# Side-chain chemistry at a minibinder interface with an HxlR-type protein

This site on an HTH hxlR-type domain-containing protein posed a problem of mixed chemistry. Aliphatic and aromatic side chains lay among charged residues and loop backbone, so a binder had to cover nonpolar surface without stranding polar groups. Every structure and binding outcome here was computed rather than measured.

Target sequence: MDDFNKSATGRRRLKNHDCPIRDVLDRVGDAWSVLAVFKLDSGPLRFNELKRQIDGISQRMLTVTLRNLERDGLITRTVIPSTPPQVEYALTGIGQSLVIPIRALADWAAQSQPIIQQARDTYDLAVRQRQIEEPAAANEETSA

Starting minibinder: SDAYEILMEAMLSHFRSTLRENGIESKEEIEEALAQQYVAMKQLFDIMGLPNFEEFFEEFERRIQ

Predicted complex (target, then binder):
């Protein structure tokens, strides 16, 4: 939250919604965007190649998805001089770097979710047993 | 909370913003948007190797509706 925004053009402090971590989280919440990033991790793809690899995505939605990713600096769009000219999309360095933390989070979630669920079940059972054994305390809860 | 709650909140936030920006308000329109969301999220869970997608999406739907 710091001094790097003191450049000549960036003297204003960051607003909360301009926070870089929030921008990244907004992209993670867009499943189409994350799918596109994952498909591009193997190398540049043309529009129709990408559309074929993401099941169920419409042409309109892929266009919007790619524009948003380009606007955020996560991909580049390059015109390949050929006959006819072709457009390729590729991850930027920042776009490539996003794959690692998303994959790490997914790996952790896949390994930990059953353990977390078991802990929740155990806790919820224990809470329910206390309410059965102490019904007067449970009856003090409002019905709001 | 766990990684699934973080993902849930991010996806809910994005989905709600999408509904708002496109003026999607009717029950029928929301159900159509949820069907499209299901297709995207299912693929993401598959490629990421995340288990329990159906339970996750059921909770996602519950928090939207």
């Amino acid at each position: 939250m710091d001094d790097f925004n003191k450049s000549a053009t960036g003297r204003r402090r960051l607003k909360n919604h301009d926070c870089p971590i929030r921008d990244v989280l907004d992209r993670v919440g867009d499943a189409w965007s994350v799918l596109a990033v994952f498909k591009l991790d193997s190398g540049p793809l043309r529009f129709n190649e990408l559309k074929r690899q993401i099941d169920g995505i419409s042409q309109r939605m892929l266009t919007v998805t790619l524009r948003n990713l380009e606007r955020d600096g996560l991909i580049t769009r390059t015109v390949i001089p050929s006959t006819p000219p072709q457009v390729e999309y590729a991850l930027t360095g920042i776009g490539q770097s996003l794959v690692i933390p998303i994959r790490a989070l997914a790996d952790w979630a896949a390994q930990s979710q059953p353990i977390i669920q078991q802990a929740r079940d155990t806790y919820d059972l224990a809470v329910r047993q206390r309410q059965i054994e102490e019904p007067a305390a449970a009856n003090e809860e409002t019905s709001a | 909370s766990d990684a699934y709650e973080i993902l849930m909140e991010a996806m809910l936030s994005h989905f709600r913003s999408t509904l708002r920006e496109n003026g999607i308000e009717s029950k029928e329109e929301i159900e159509e948007a949820l069907a499209q969301q299901y297709v995207a999220m299912k693929q993401l869970f598959d490629i990421m190797g995340l288990p329990n997608f159906e339970e996750f999406f059921e909770e996602f739907e519950r928090r939207i509706q």

Initially, binder helix 1 rested against target G29, D30 and W108. Helix 2 covered a patch including target W32, L35, F38 and D55, and the following loop reached target A106 and A110. All mutations were in the binder, and each variant was built from and compared with the parent, the best design at that point.

## Helix 2 and its surroundings

Following Q43->L + M48->Y, the binder was predicted to bind far more weakly. Its Q43 had met target L35 and hydrogen-bonded to the target D55 backbone, while its M48 lay against target F38 and A106. The variant could not be placed reliably. A leucine side chain cannot supply that bond, and tyrosine may have been too bulky.

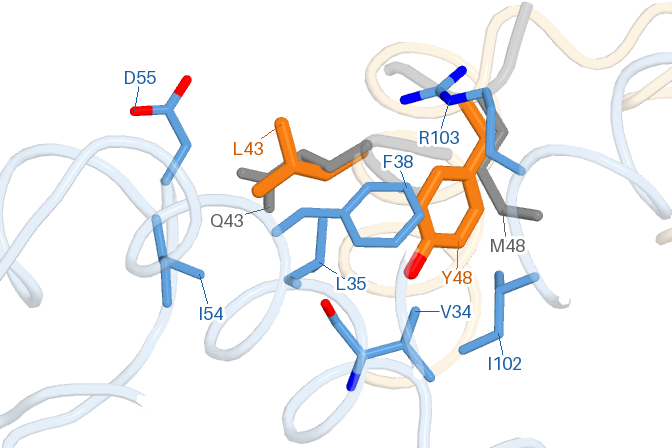
Q43->L + M48->Y laid onto the parent's pose near target L35, F38 and D55, with old side chains gray, new ones orange and target residues blue. Throughout, dashed lines are the polar contacts of just the one model drawn; the text counts only contacts that most of the models share.

The change Q36->W + Q43->V greatly loosened the modelled hold on the target. Binder Q36 had only grazed target W32, and the variant yielded no dependable complex. Valine, like leucine, removed the hydrogen-bonding amide at position 43, although the tryptophan could also have interfered.

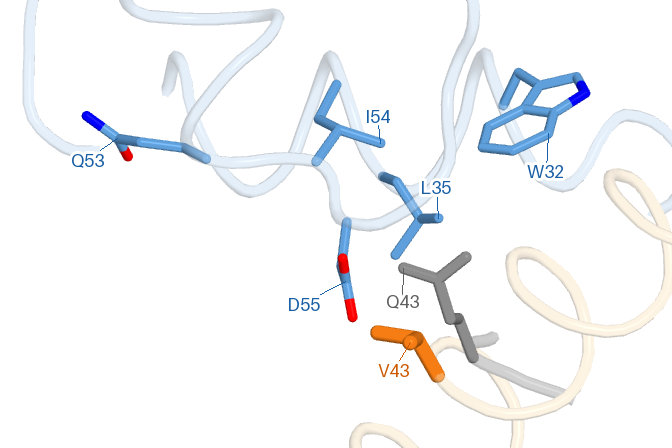
Q43->V beside target L35, I54 and D55.

The predicted interaction with the A10->L + A40->W variant suffered severely. Binder A10 had lightly brushed target L25 and G29, and binder A40 had sat against target W32. Both mutations added bulk, suggesting crowding, but the resulting geometry was too uncertain to confirm it.

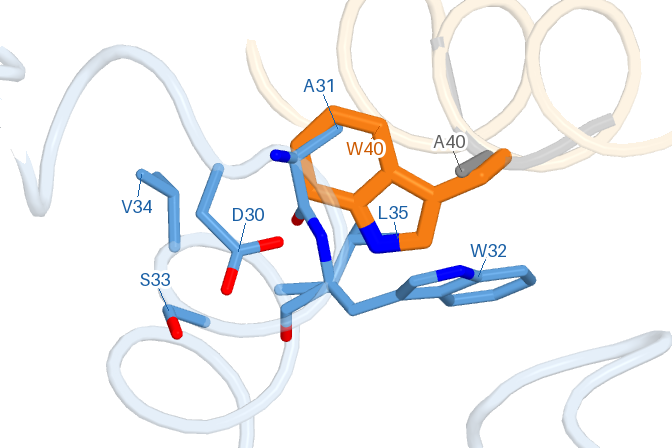
A40->W laid onto the parent's pose near target A31, W32 and L35.

On evaluation, M11->I + I47->M + M48->Q was predicted to bind much more weakly than the parent. Binder M11 had covered target G29, and binder I47 and M48 had shared target F38. No trustworthy placement emerged, and a polar glutamine beside that ring was one plausible cause.

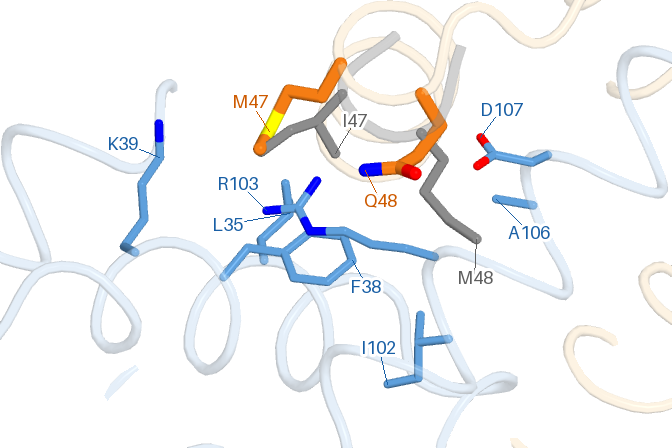
I47->M + M48->Q near target F38, R103 and A106.

For M41->Q + M48->L, the computed binding outlook was positive. Binder position 41 remained marginal to target A31, whereas the new L48 kept target F38 and A106 and added I102. Branched leucine probably fitted this nonpolar patch better, although its effect was not isolated. Both mutations were carried forward.

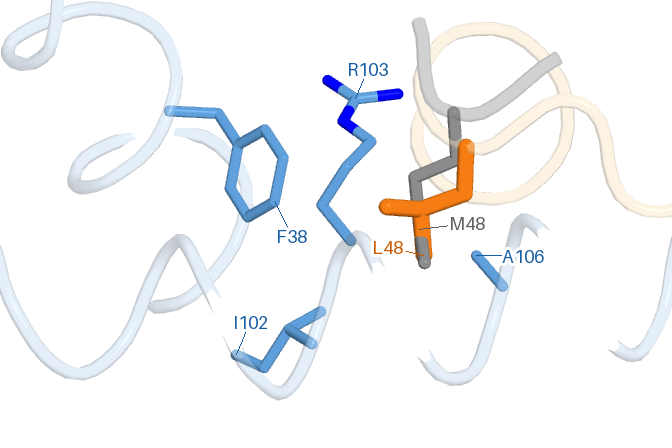
M48->L among target F38, I102 and A106.

## Helix 1 and the loop region

Following L7->W + M11->F, the binder was predicted to bind more strongly. Its L7 had scarcely reached target V28, but tryptophan spanned target V28, I102, L105 and A106. Binder F11 covered target G29 as methionine had. The broad indole ring thus seemed the likelier contributor, and this variant became the parent.

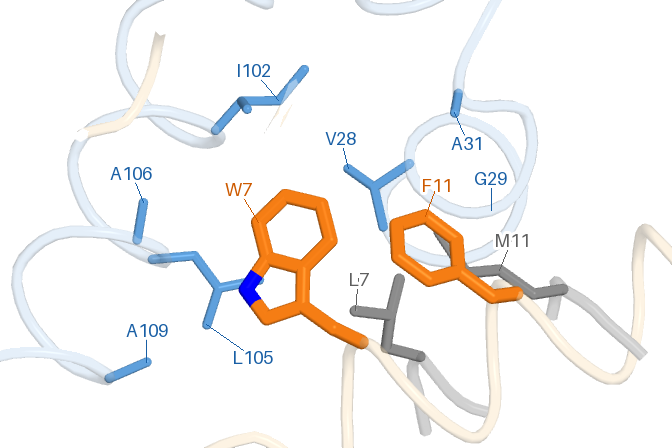
L7->W + M11->F with target V28, G29, I102 and L105.

The change I47->G + L50->D made the expected hold far looser. Binder I47 had leaned on target F38, and binder L50 on target A106. No credible bound arrangement was found. Glycine removes packing surface and tends to destabilize helices, while aspartate may have brought charge onto a nonpolar contact.

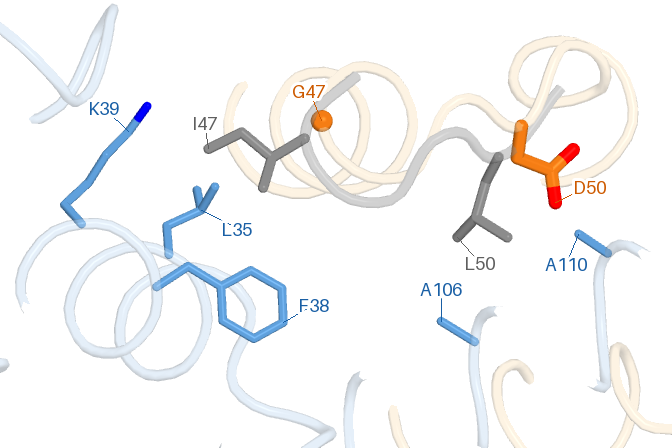
I47->G + L50->D near target F38, A106 and A110.

The modelled interaction with the A3->G + Y38->R + L50->M variant benefited. Binder A3 had contacted target A109, S112 and Q113, its backbone hydrogen-bonding to the last; glycine only skimmed target W108, A109 and S112. Binder position 38 had no consistent contact before or after, and position 50 stayed on target A106. These contacts did not explain the gain. All three mutations were kept.

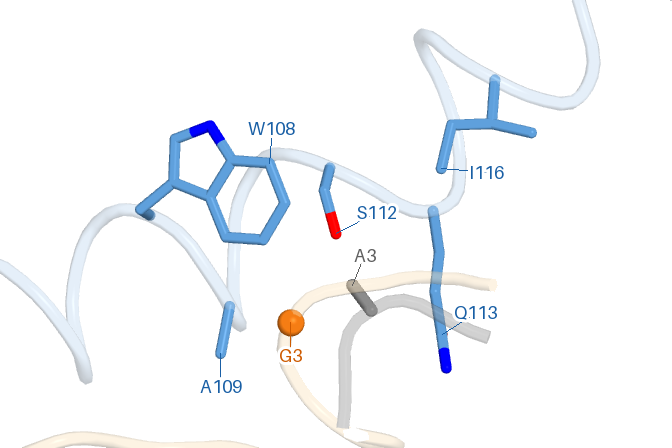
A3->G beside target W108, A109, S112 and Q113.

When evaluated, W7->L + H14->N + Q36->M was expected to bind far more weakly than the parent. Binder N14 retained target G29 and D30 and added a hydrogen bond to the target D26 backbone, while binder position 36 stayed peripheral. Leucine at position 7 kept none of tryptophan's packing, a loss that probably outweighed the new bond.

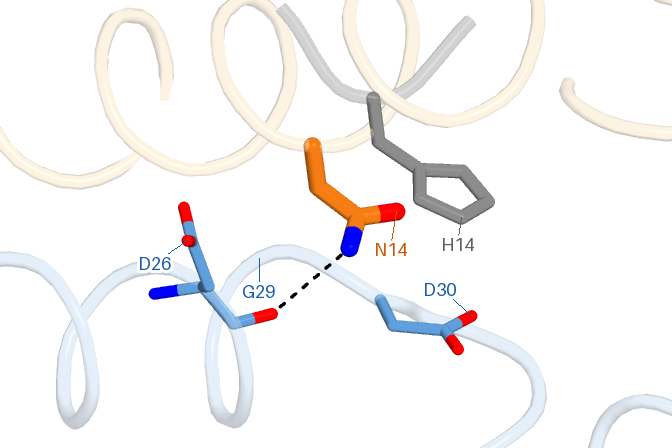
H14->N with target D26, G29 and D30.

## The contact face across both helices

For Y4->T + Q43->I, the predicted binding outlook was strongly negative. Binder Y4 had lain across target A109 and A110, which the shorter threonine might not reach, and isoleucine lacked the amide that had bonded to target D55. Without a reliable model of the complex, neither explanation could be checked.

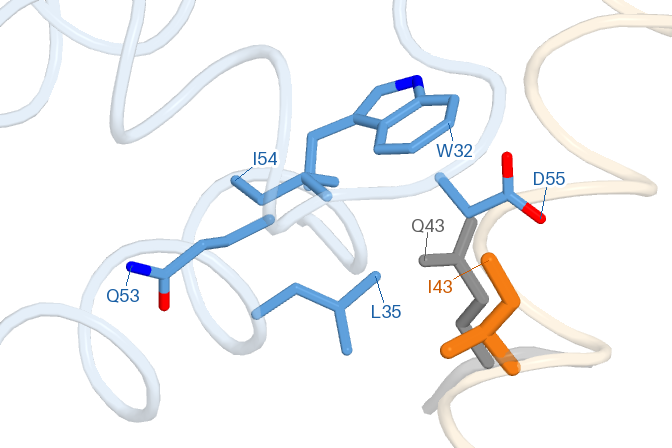
Q43->I near target L35, I54 and D55.

Following A40->I + L48->A, computed binding was much weaker, and the binder's placement was uncertain. Isoleucine may have crowded target W32 where alanine had fitted, while shortening binder L48 probably left a gap beside target F38, I102 and A106.

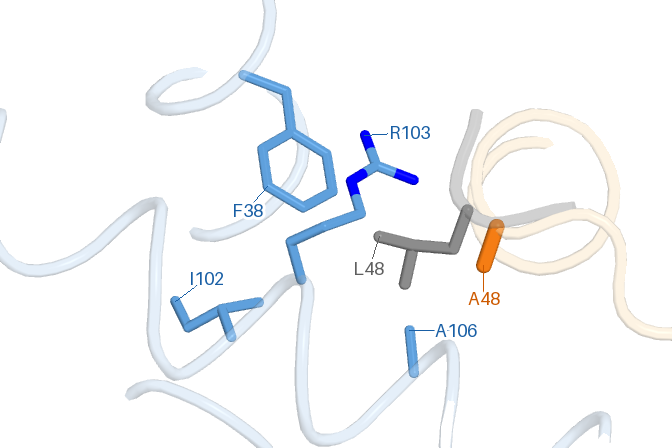
L48->A among target F38, I102 and A106.

The double reversion W7->L + L48->M loosened the predicted hold greatly. Binder L7 made no lasting contact in tryptophan's place, and binder M48 kept target A106 but lost F38 and I102. Binder I6 also left target L105, suggesting that the disruption had spread.

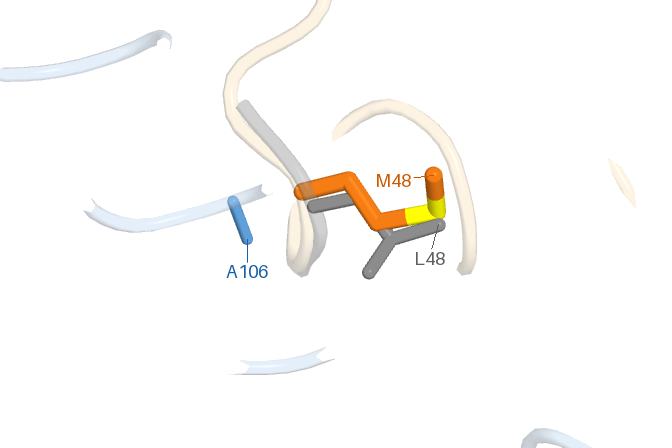
L48->M beside target A106, with the parent laid onto the variant's pose.

The computed interaction with the A10->L + Q43->H + L44->A variant suffered badly. Binder L10 and I6 gained packing on target L25 and W108, respectively. However, histidine met target L35 and I54 without glutamine's bond to D55. Binder L44 had covered target A31, V34 and L35, and alanine merely brushed the last. The helix 2 losses apparently dominated.

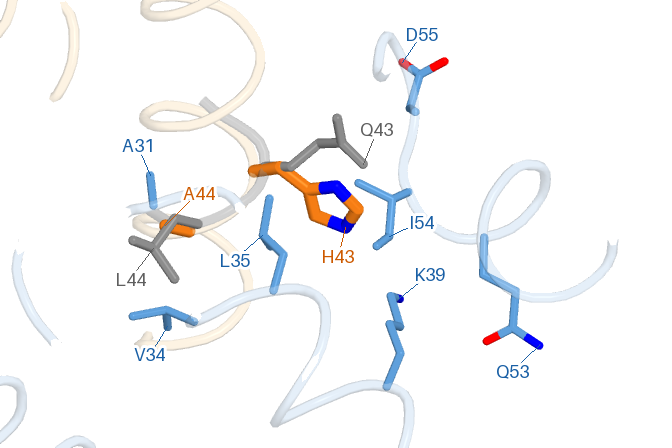
Q43->H + L44->A near target A31, V34, L35 and D55.

On evaluation, I6->L + L48->R was predicted to bind more weakly than the parent. Binder L6 kept target L105 and added L25. Arginine retained target F38 and A106 and formed a salt bridge with target D107, but lost I102 and approached the like-charged R103. Binder L44 exchanged target A31 and L35 for F38, which binder I47 lost. Repulsion and disturbed packing may have outweighed the salt bridge.

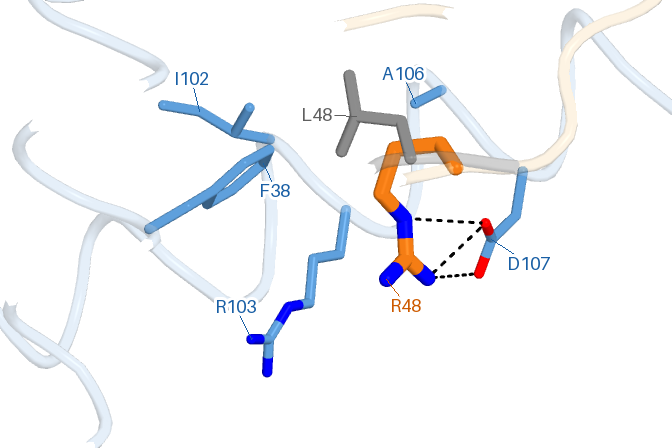
L48->R with target F38, R103 and D107.

For W7->L + I47->E, the modelled binding outlook was sharply negative. Glutamate formed a salt bridge with target K39, but gave up isoleucine's packing on target F38 and its backbone hydrogen bond to target R103. Binder L7 hardly reached target V28, and binder I6 lost target L105. An ion pair seemed a poor exchange for that packing.

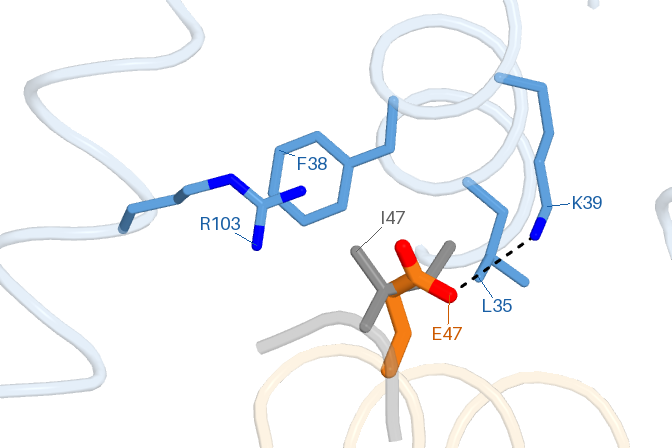
I47->E near target F38, K39 and R103.

Following G3->S + W7->L, the binder was predicted to bind far more weakly. Serine settled against target W108, which glycine had only skimmed, but leucine lost tryptophan's contacts and binder I6 again left target L105. Removal of the indole was the more probable cause.

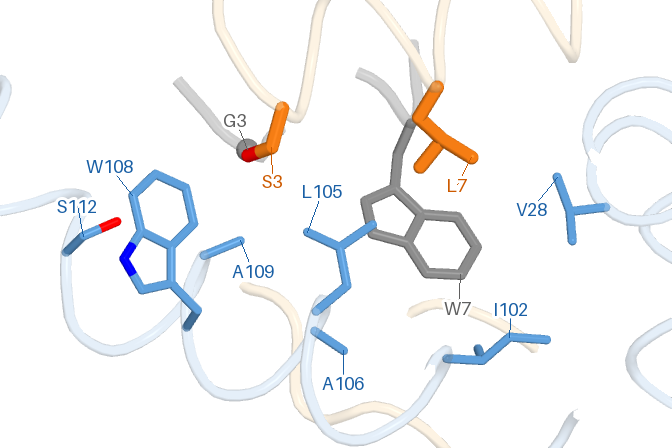
G3->S + W7->L with target V28, I102, L105 and W108.

## The interface as a whole

The best design carried A3->G + L7->W + M11->F + Y38->R + M41->Q + M48->L + L50->M. It was predicted to bind far better than the starting binder, with a confidently modelled interface.

Final sequence: SDGYEIWMEAFLSHFRSTLRENGIESKEEIEEALAQQRVAQKQLFDILGMPNFEEFFEEFERRIQ

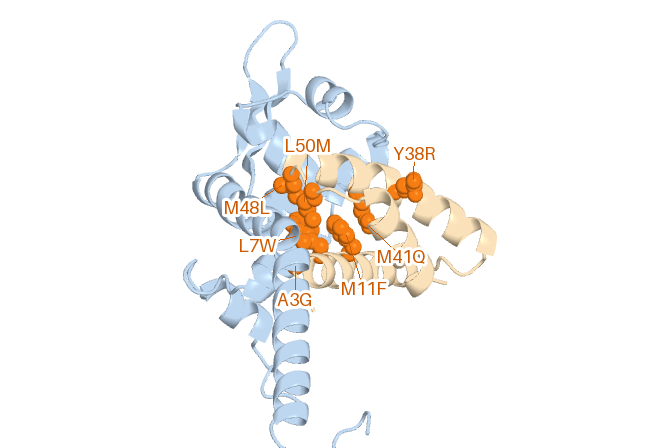
The final complex, with the target pale blue, the binder pale orange and side chains that differ from the start as orange spheres.

Because mutations always came in groups, preferences at single positions remained inferences. The predictions favored a large aromatic, tryptophan, at binder position 7, against target V28, I102, L105 and A106. They also favored branched aliphatic side chains at binder positions 44, 47 and 48, around target L35 and F38. Binder position 43 appeared to need glutamine's hydrogen bond to the target D55 backbone, and position 40 a small residue beside target W32. Binder Y4, I6, F11, H14 and M50 completed the contact surface.

The predictions disfavored variants that shrank the nonpolar anchors, enlarged binder position 40, replaced its Q43 or put charge at its positions 47, 48 or 50. New salt bridges and hydrogen bonds never rescued predicted binding when the central packing was lost.